# Editing a minibinder against V-type ATP synthase subunit F

The target is bacterial V-type ATP synthase subunit F.

Target sequence: MAVITDAETATGFRLAGVEVHEASDPQAALPHLRALVAADYGLVAVNESLLKGTEDEVSRLMRDRDLPIIIPFPAPQEHLESGEDYIARLVKEHIGFYVKLR

Starting binder: MSKKEAIKLLEKLLKEARKELEEIAEELIKSYKEYRKEMRKKGIRVYFSIGGSEELAELAHKFVSLPYELKKKFKEIAKFL

Backbone model:
Amino acid sequence: MAVITDAETATGFRLAGVEVHEASDPQAALPHLRALVAADYGLVAVNESLLKGTEDEVSRLMRDRDLPIIIPFPAPQEHLESGEDYIARLVKEHIGFYVKLR
Amino acid sequence: MSKKEAIKLLEKLLKEARKELEEIAEELIKSYKEYRKEMRKKGIRVYFSIGGSEELAELAHKFVSLPYELKKKFKEIAKFL
Repeated sequence: MAVITDAETATGFRLAGVEVHEASDPQAALPHLRALVAADYGLVAVNESLLKGTEDEVSRLMRDRDLPIIIPFPAPQEHLESGEDYIARLVKEHIGFYVKLR
Repeated sequence: MSKKEAIKLLEKLLKEARKELEEIAEELIKSYKEYRKEMRKKGIRVYFSIGGSEELAELAHKFVSLPYELKKKFKEIAKFL
């Protein structure tokens, strides 16, 4: 498992022994994501602000792949969004990348 | 609390947090594969989305929340170092 996030949120994941790749904007995050997808990871968590505007490129990258699972998470604030609010937002908004009927 | 006691609690905290994250990640991967299989039966190909499944979203929340809780607990105990 690996994480792509900003420097501020990296600490908690690193304390848990998770591989972290720091990026400050979506363009900086994209090369990390490409490398992790190519390296056969099962799960990649990404600060959702670092996916903004790259959804189409990520969809192309993930075409015909089963893994990794890409988990967007909200930009950290001192108080994290409640579990119910996060779940409702993901289900309502389809924060993941588009599903295509084929 | 003594420095020695604080170090012991931190070691336990970090070990347990890592184990829990690994378990959640394994459950996420397993549940995602099942979700994708179910969607394929309906003629829907899922590449990497978890937003269409409340069960996956619940697991995802658990996974991403744990590092924030770990950081909070670490900071409290580290005051005694």

All structures and binding effects described here are computed predictions, and none has been measured.

## Trial 1: L28M + Y68F

Binder Leu28, in the first helix, rests on target Ile71, and binder Tyr68, in the second, on target Leu80. With L28M + Y68F, the complex is predicted to be more stable, and this becomes the running best. Both new side chains keep the same partners, while binder Val64 gains target Phe13. Flexible methionine or hydroxyl-free phenylalanine may suit these greasy surfaces better, but their effects cannot be separated.

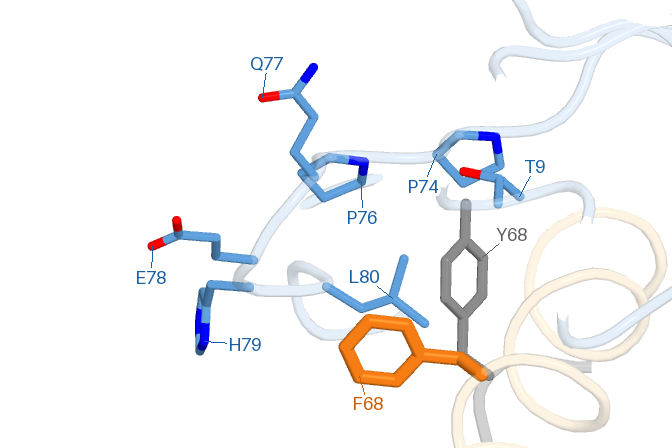
Y68F near target Pro76 and Leu80, with the old side chain gray, the new one orange and target residues blue. Each close-up shows one of several predicted models, with close polar atoms joined by dashes; the description keeps to bonds found in a majority of the models.

## Trial 2: R45E + H61R

The binder's loop residue Arg45 grazes target Arg63 and Val99. Its second-helix His61 lies against target Pro74, Ser82, Gly83 and Tyr86, hydrogen-bonding to the backbone of Glu81 and Gly83. If the binder takes on R45E + H61R, engagement is predicted to be severely impaired, so the running best stands. Glu45 has no lasting partner, and Arg61 leans on target Tyr86 and Leu90 without those hydrogen bonds. Their loss or the charge reversal could be responsible.

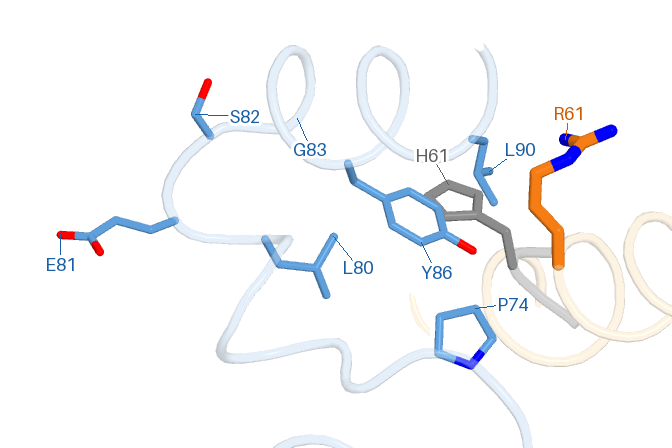
H61R beside target Glu81, Gly83, Tyr86 and Leu90.

## Trial 3: A60L + H61T

Binder Ala60 touches target Phe73, next door to the binder's hydrogen-bonding His61. Following A60L + H61T, the modelled complex shows much poorer binding, and the pair is dropped. Leu60 also reaches target Phe13 and Ala45, Thr61 retains only target Pro74, and the binder shifts. Leucine may wedge the helix out of position, while threonine is probably too short to replace the histidine's bonds.

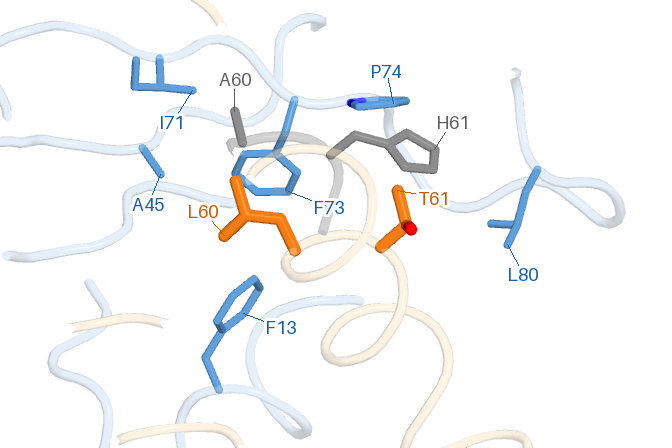
A60L + H61T near target Phe13, Phe73 and Pro74, with the old binder laid onto the new pose.

## Trial 4: R40K + A60N

Binder Arg40, in the first helix, forms a salt bridge with target Asp66, and binder Ala60 sits on target Phe73. Carrying R40K + A60N, the binder is expected to bind far less readily, and neither edit is kept. Lys40 loses the bridge. Asn60 bonds to the backbone of target Pro72, but binder His61 lets go of its bond to target Glu81. Both larger residues at 60 accompany steep losses, suggesting tight space, though neither comes alone.

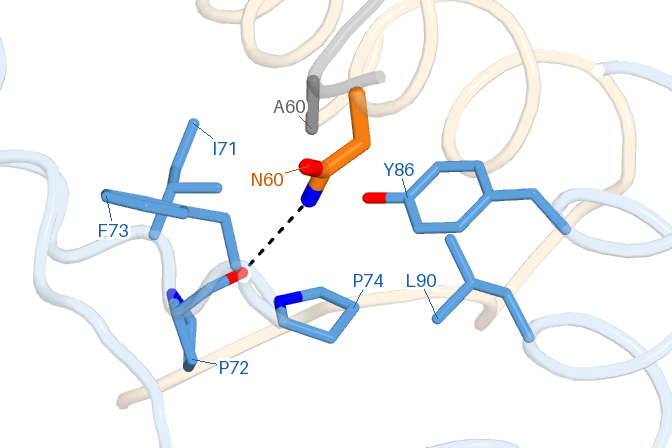
A60N against target Pro72 and Phe73.

## Trial 5: A57E + S65N

In the binder's second helix, Ala57 skims target Tyr86, Ile87 and Leu90, and Ser65 skims target Leu80. Given A57E + S65N, the predicted complex is about as stable as before, leaving the running best in place. Glu57 finds no regular partner, while Asn65 bonds to the backbone of target Gln77. The binder shifts and its Glu54 and Glu58 leave target Ile87, so gains and losses may cancel.

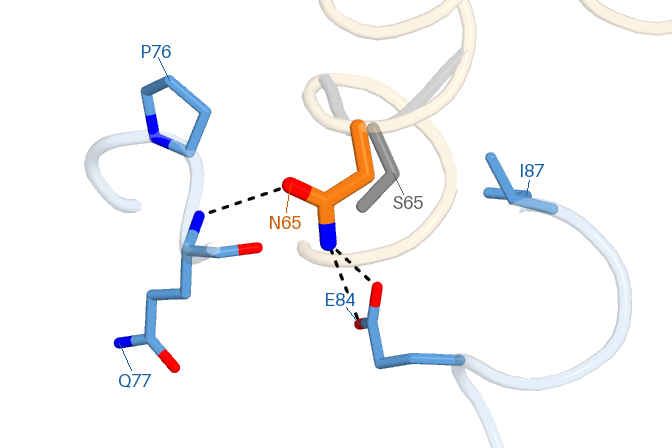
S65N near target Pro76 and Gln77, with the old binder laid onto the new pose.

## Trial 6: A25M + F48K

Binder Ala25, in the first helix, brushes target Met1 and Leu43, while the binder's loop residue Phe48 covers target Glu55, Val58 and Ile70. With A25M + F48K, engagement will likely be impaired, and the pair is set aside. Met25 presses on Met1 and Leu43, but Lys48 moves to target His94. The pose changes, and binder Ile29 loses target Leu43 and Ile69. A charged side chain plausibly makes a poor cover for the patch Phe48 occupied.

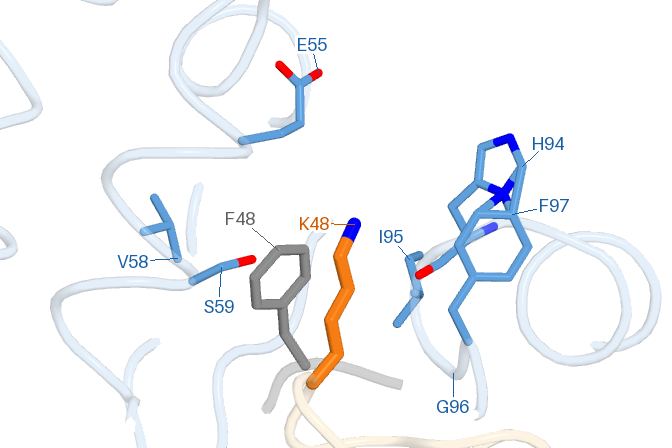
F48K among target Glu55, Val58 and His94.

## Trial 7: F48Y + V64Y

Binder Phe48 lies on target Glu55, Val58 and Ile70, and binder Val64 nestles among target Phe13, Phe73, Pro74 and Leu80. After F48Y + V64Y, the computed binding is weaker, so the running best stays. Tyr48 keeps Val58 and Ile70, whereas Tyr64 keeps only Phe73 and Pro74. The binder's first helix also loses some hydrophobic contacts, hinting that the added bulk disturbs the overall fit.

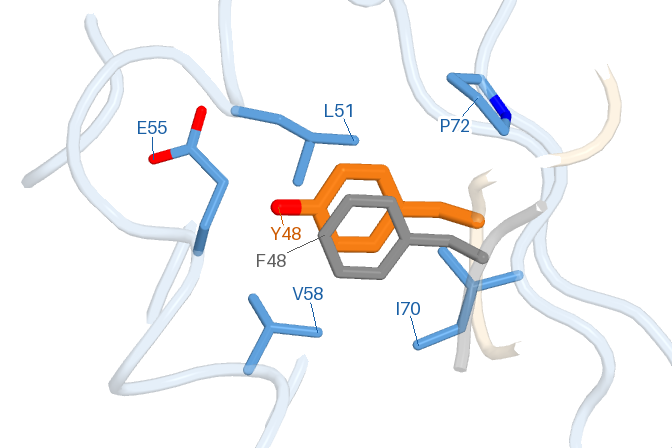
F48Y near target Val58 and Ile70, with the old binder laid onto the new pose.

## Trial 8: L21V + V64A

Binder Leu21, in the first helix, touches target Phe13, as does binder Val64 in the second. With L21V + V64A, the binder is predicted to bind more readily, making this the running best. Val21 now meets target Met1 and Val18, and Ala64 holds target Phe73 and Pro74. Nearby, binder His61 gains target Leu80, binder Phe63 gains target Phe73, and binder Pro67 gains target Thr9. Trimming one or both side chains probably lets their neighbors settle closer.

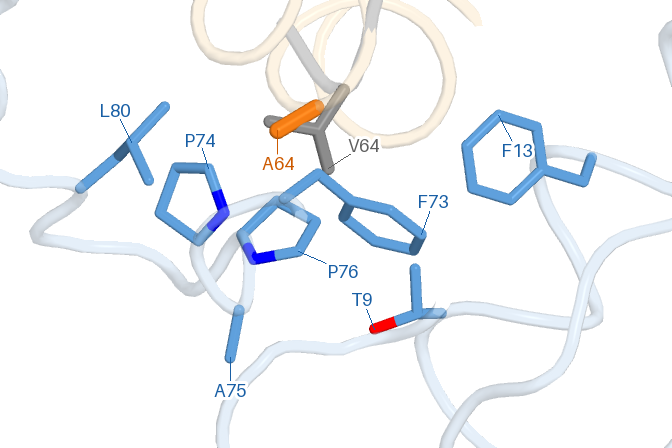
V64A beside target Phe13, Phe73 and Pro74.

## Trial 9: S65N + P67A

Binder Ser65 has only glancing contact with target Leu80, and binder Pro67 sits against target Thr9, Gly12 and Phe13. Assuming S65N + P67A, the complex should be about equally stable in the model, and the edits are not adopted. Asn65 rests on Leu80, and Ala67 retains Gly12 and Phe13. A compact side chain seems sufficient here, as target glycine allows a close approach.

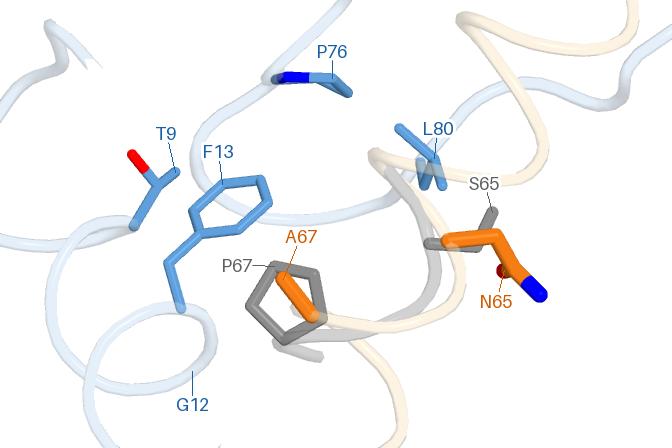
S65N + P67A near target Gly12, Phe13 and Leu80.

## Trial 10: F48V + H61R

Binder Phe48 covers target Glu55, Val58 and Ile70, while binder His61 bonds to the backbone of target Glu81 and Gly83. If the binder takes on F48V + H61R, engagement will likely be preserved, and the running best is unchanged. Val48 finds a hydrophobic seat on target Ile70, Pro72 and Phe97. Arg61 keeps the Glu81 bond and touches target Ser82, Gly83 and Tyr86. Its tolerance here casts suspicion on R45E in trial 2, although the background differs.

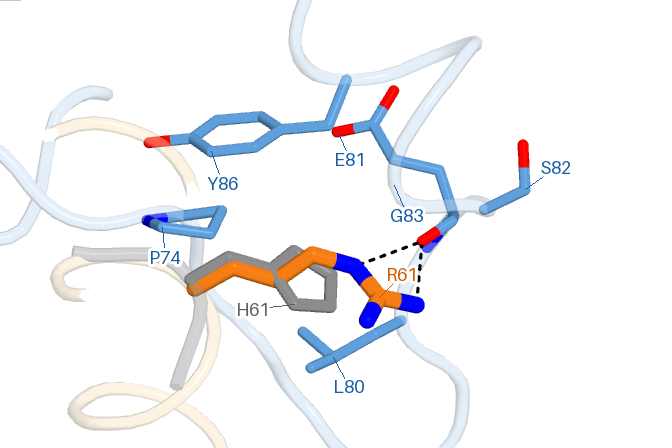
H61R beside target Glu81, Ser82, Gly83 and Tyr86.

## Trial 11: A64Y + S65V

Binder Ala64 touches target Phe73 and Pro74, with binder Ser65 at the edge of target Leu80. Following A64Y + S65V, the complex shows sharply reduced predicted binding, and the pair is discarded. Both new residues reach Leu80, while binder His61 loses it. Crowding by tyrosine would agree with trial 7, though valine, a poorer helix former than alanine or leucine, may contribute.

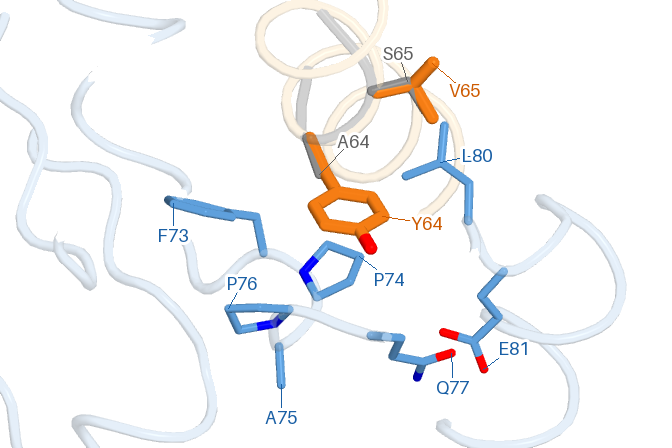
A64Y + S65V near target Phe73, Pro74 and Leu80.

## Trial 12: A17N + E58S

Binder Ala17, in the first helix, just reaches target Ala16, and binder Glu58, in the second, leans on target Ile87. Bearing A17N + E58S, the binder is expected to bind much less readily, so the running best remains. Asn17 stays marginal and Ser58 loses Ile87. These contacts hardly explain so large a drop; both substitutions may weaken the helices themselves.

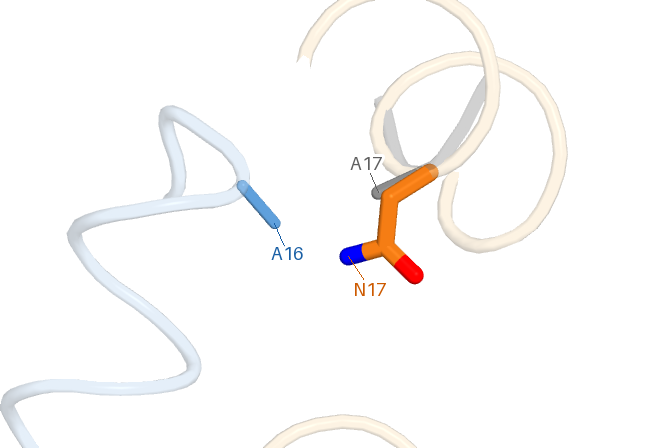
A17N next to target Ala16.

## Trial 13: G51E + H61R

The binder's loop residue Gly51 lightly meets target Leu90, Val91 and His94, while its His61 grips the target backbone at Glu81 and Gly83. With G51E + H61R, predicted stability is about the same, and neither edit is carried forward. Glu51 makes no persistent contact, and Arg61 touches only target Pro74. In the shifted pose, binder Lys75 forms a salt bridge with target Glu81, perhaps offsetting the lost hydrogen bonds.

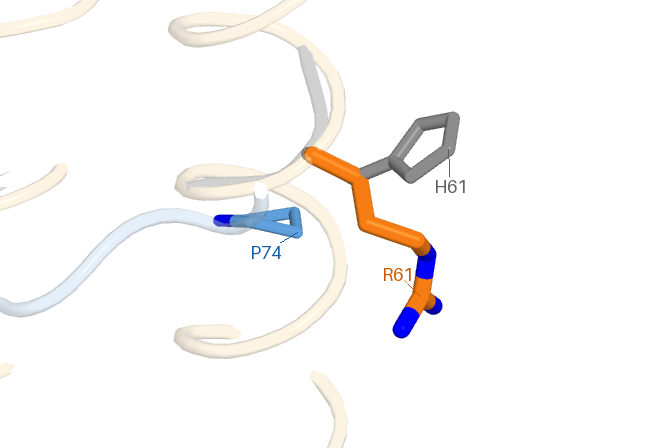
H61R near target Pro74, with the old binder laid onto the new pose.

## Trial 14: A25P + R45K

Binder Ala25 rests on target Met1, and binder Arg45 grazes target Arg63 and Tyr98. If the binder acquires A25P + R45K, engagement is predicted to be badly impaired, and the pair is dropped. No reliable bound arrangement emerges, so new contacts cannot be assigned. Proline is the likelier cause, since it disrupts backbone hydrogen bonding within a helix, whereas lysine preserves arginine's charge.

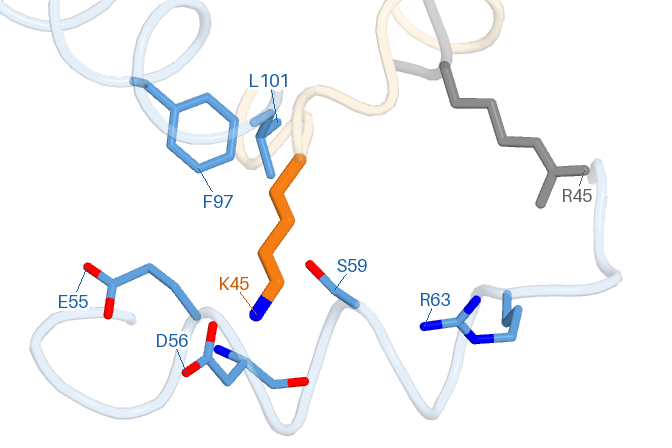
R45K near target Arg63, with the variant laid onto the earlier design's pose.

## Trial 15: I44A + R45I

In the binder's loop, Ile44 lies on target Tyr98, and Arg45 skirts target Arg63 and Tyr98. Following I44A + R45I, modelled binding is essentially unchanged, and the running best is retained. Neither replacement holds on to the target, suggesting that these contacts are dispensable. Position 45 evidently needs no positive charge, though a negative one may still be unwelcome.

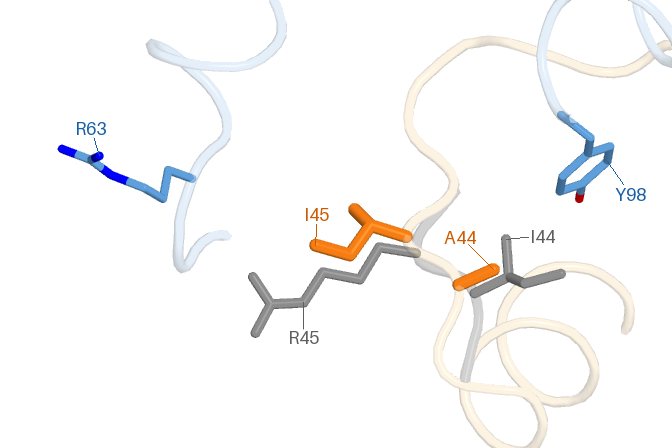
I44A + R45I near target Arg63 and Tyr98.

## Trial 16: Y47K + F74Y

The binder's loop residue Tyr47 lies against target Ser59 and Met62, and its second-helix Phe74 against target Leu15. With Y47K + F74Y, the binder is predicted to bind about as readily as before, and the edits are not kept. Lys47 only brushes target Ser59, Ile70 and Val99, while Tyr74 maintains the Leu15 contact. The ring at 47 appears expendable, and 74 seems to have room for a hydroxyl.

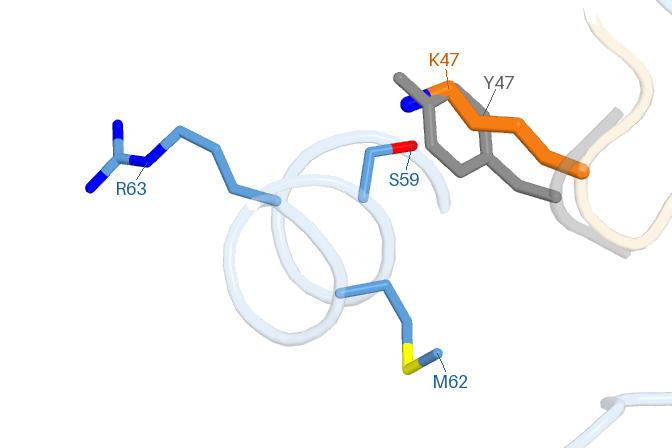
Y47K near target Ser59, Met62 and Arg63.

## What the target wants

The best design comes from trial 8 and carries L21V + L28M + V64A + Y68F. Its modelled interface is confident, and its predicted binding is far better than the starting binder's.

Final binder: MSKKEAIKLLEKLLKEARKEVEEIAEEMIKSYKEYRKEMRKKGIRVYFSIGGSEELAELAHKFASLPFELKKKFKEIAKFL

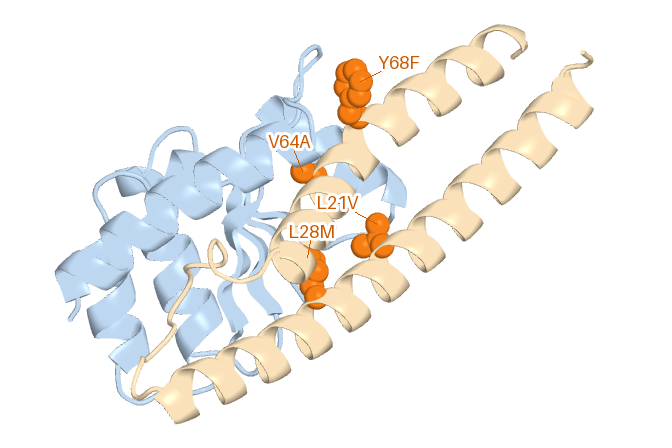
The final complex, with the target pale blue, the binder pale orange and side chains differing from the start as orange spheres.

The predictions favor a close, largely hydrophobic fit from both helices. In the first, binder Val21 and Ala25 meet target Met1, while binder Met28, Ile29 and Tyr32 cover target Leu43, Ile69 and Ile71. Binder Arg36 and Arg40 add polar contacts to target Asp66. In the loop, position 48 seems to want a nonpolar side chain, phenylalanine or valine, against target Ile70.

In the second helix, the predictions favor alanine at binder positions 60 and 64 against target Phe73, with binder Phe63 spreading over target Met1, Val3, Phe13, Ala45 and Phe73. A compact residue at 67 faces target Gly12, and binder Leu70 and Phe74 cover target Leu15. Binder His61 bonds to the target backbone at Glu81 and Gly83, although arginine is sometimes tolerated. Binder positions 44, 47, 51 and 57 look more forgiving.

Since every edit came paired, individual blame remains an inference. Still, the predictions argue against bulk at binder positions 60 and 64, lysine at 48, proline at 25, and replacing helix-friendly residues with asparagine at 17 and serine at 58 together.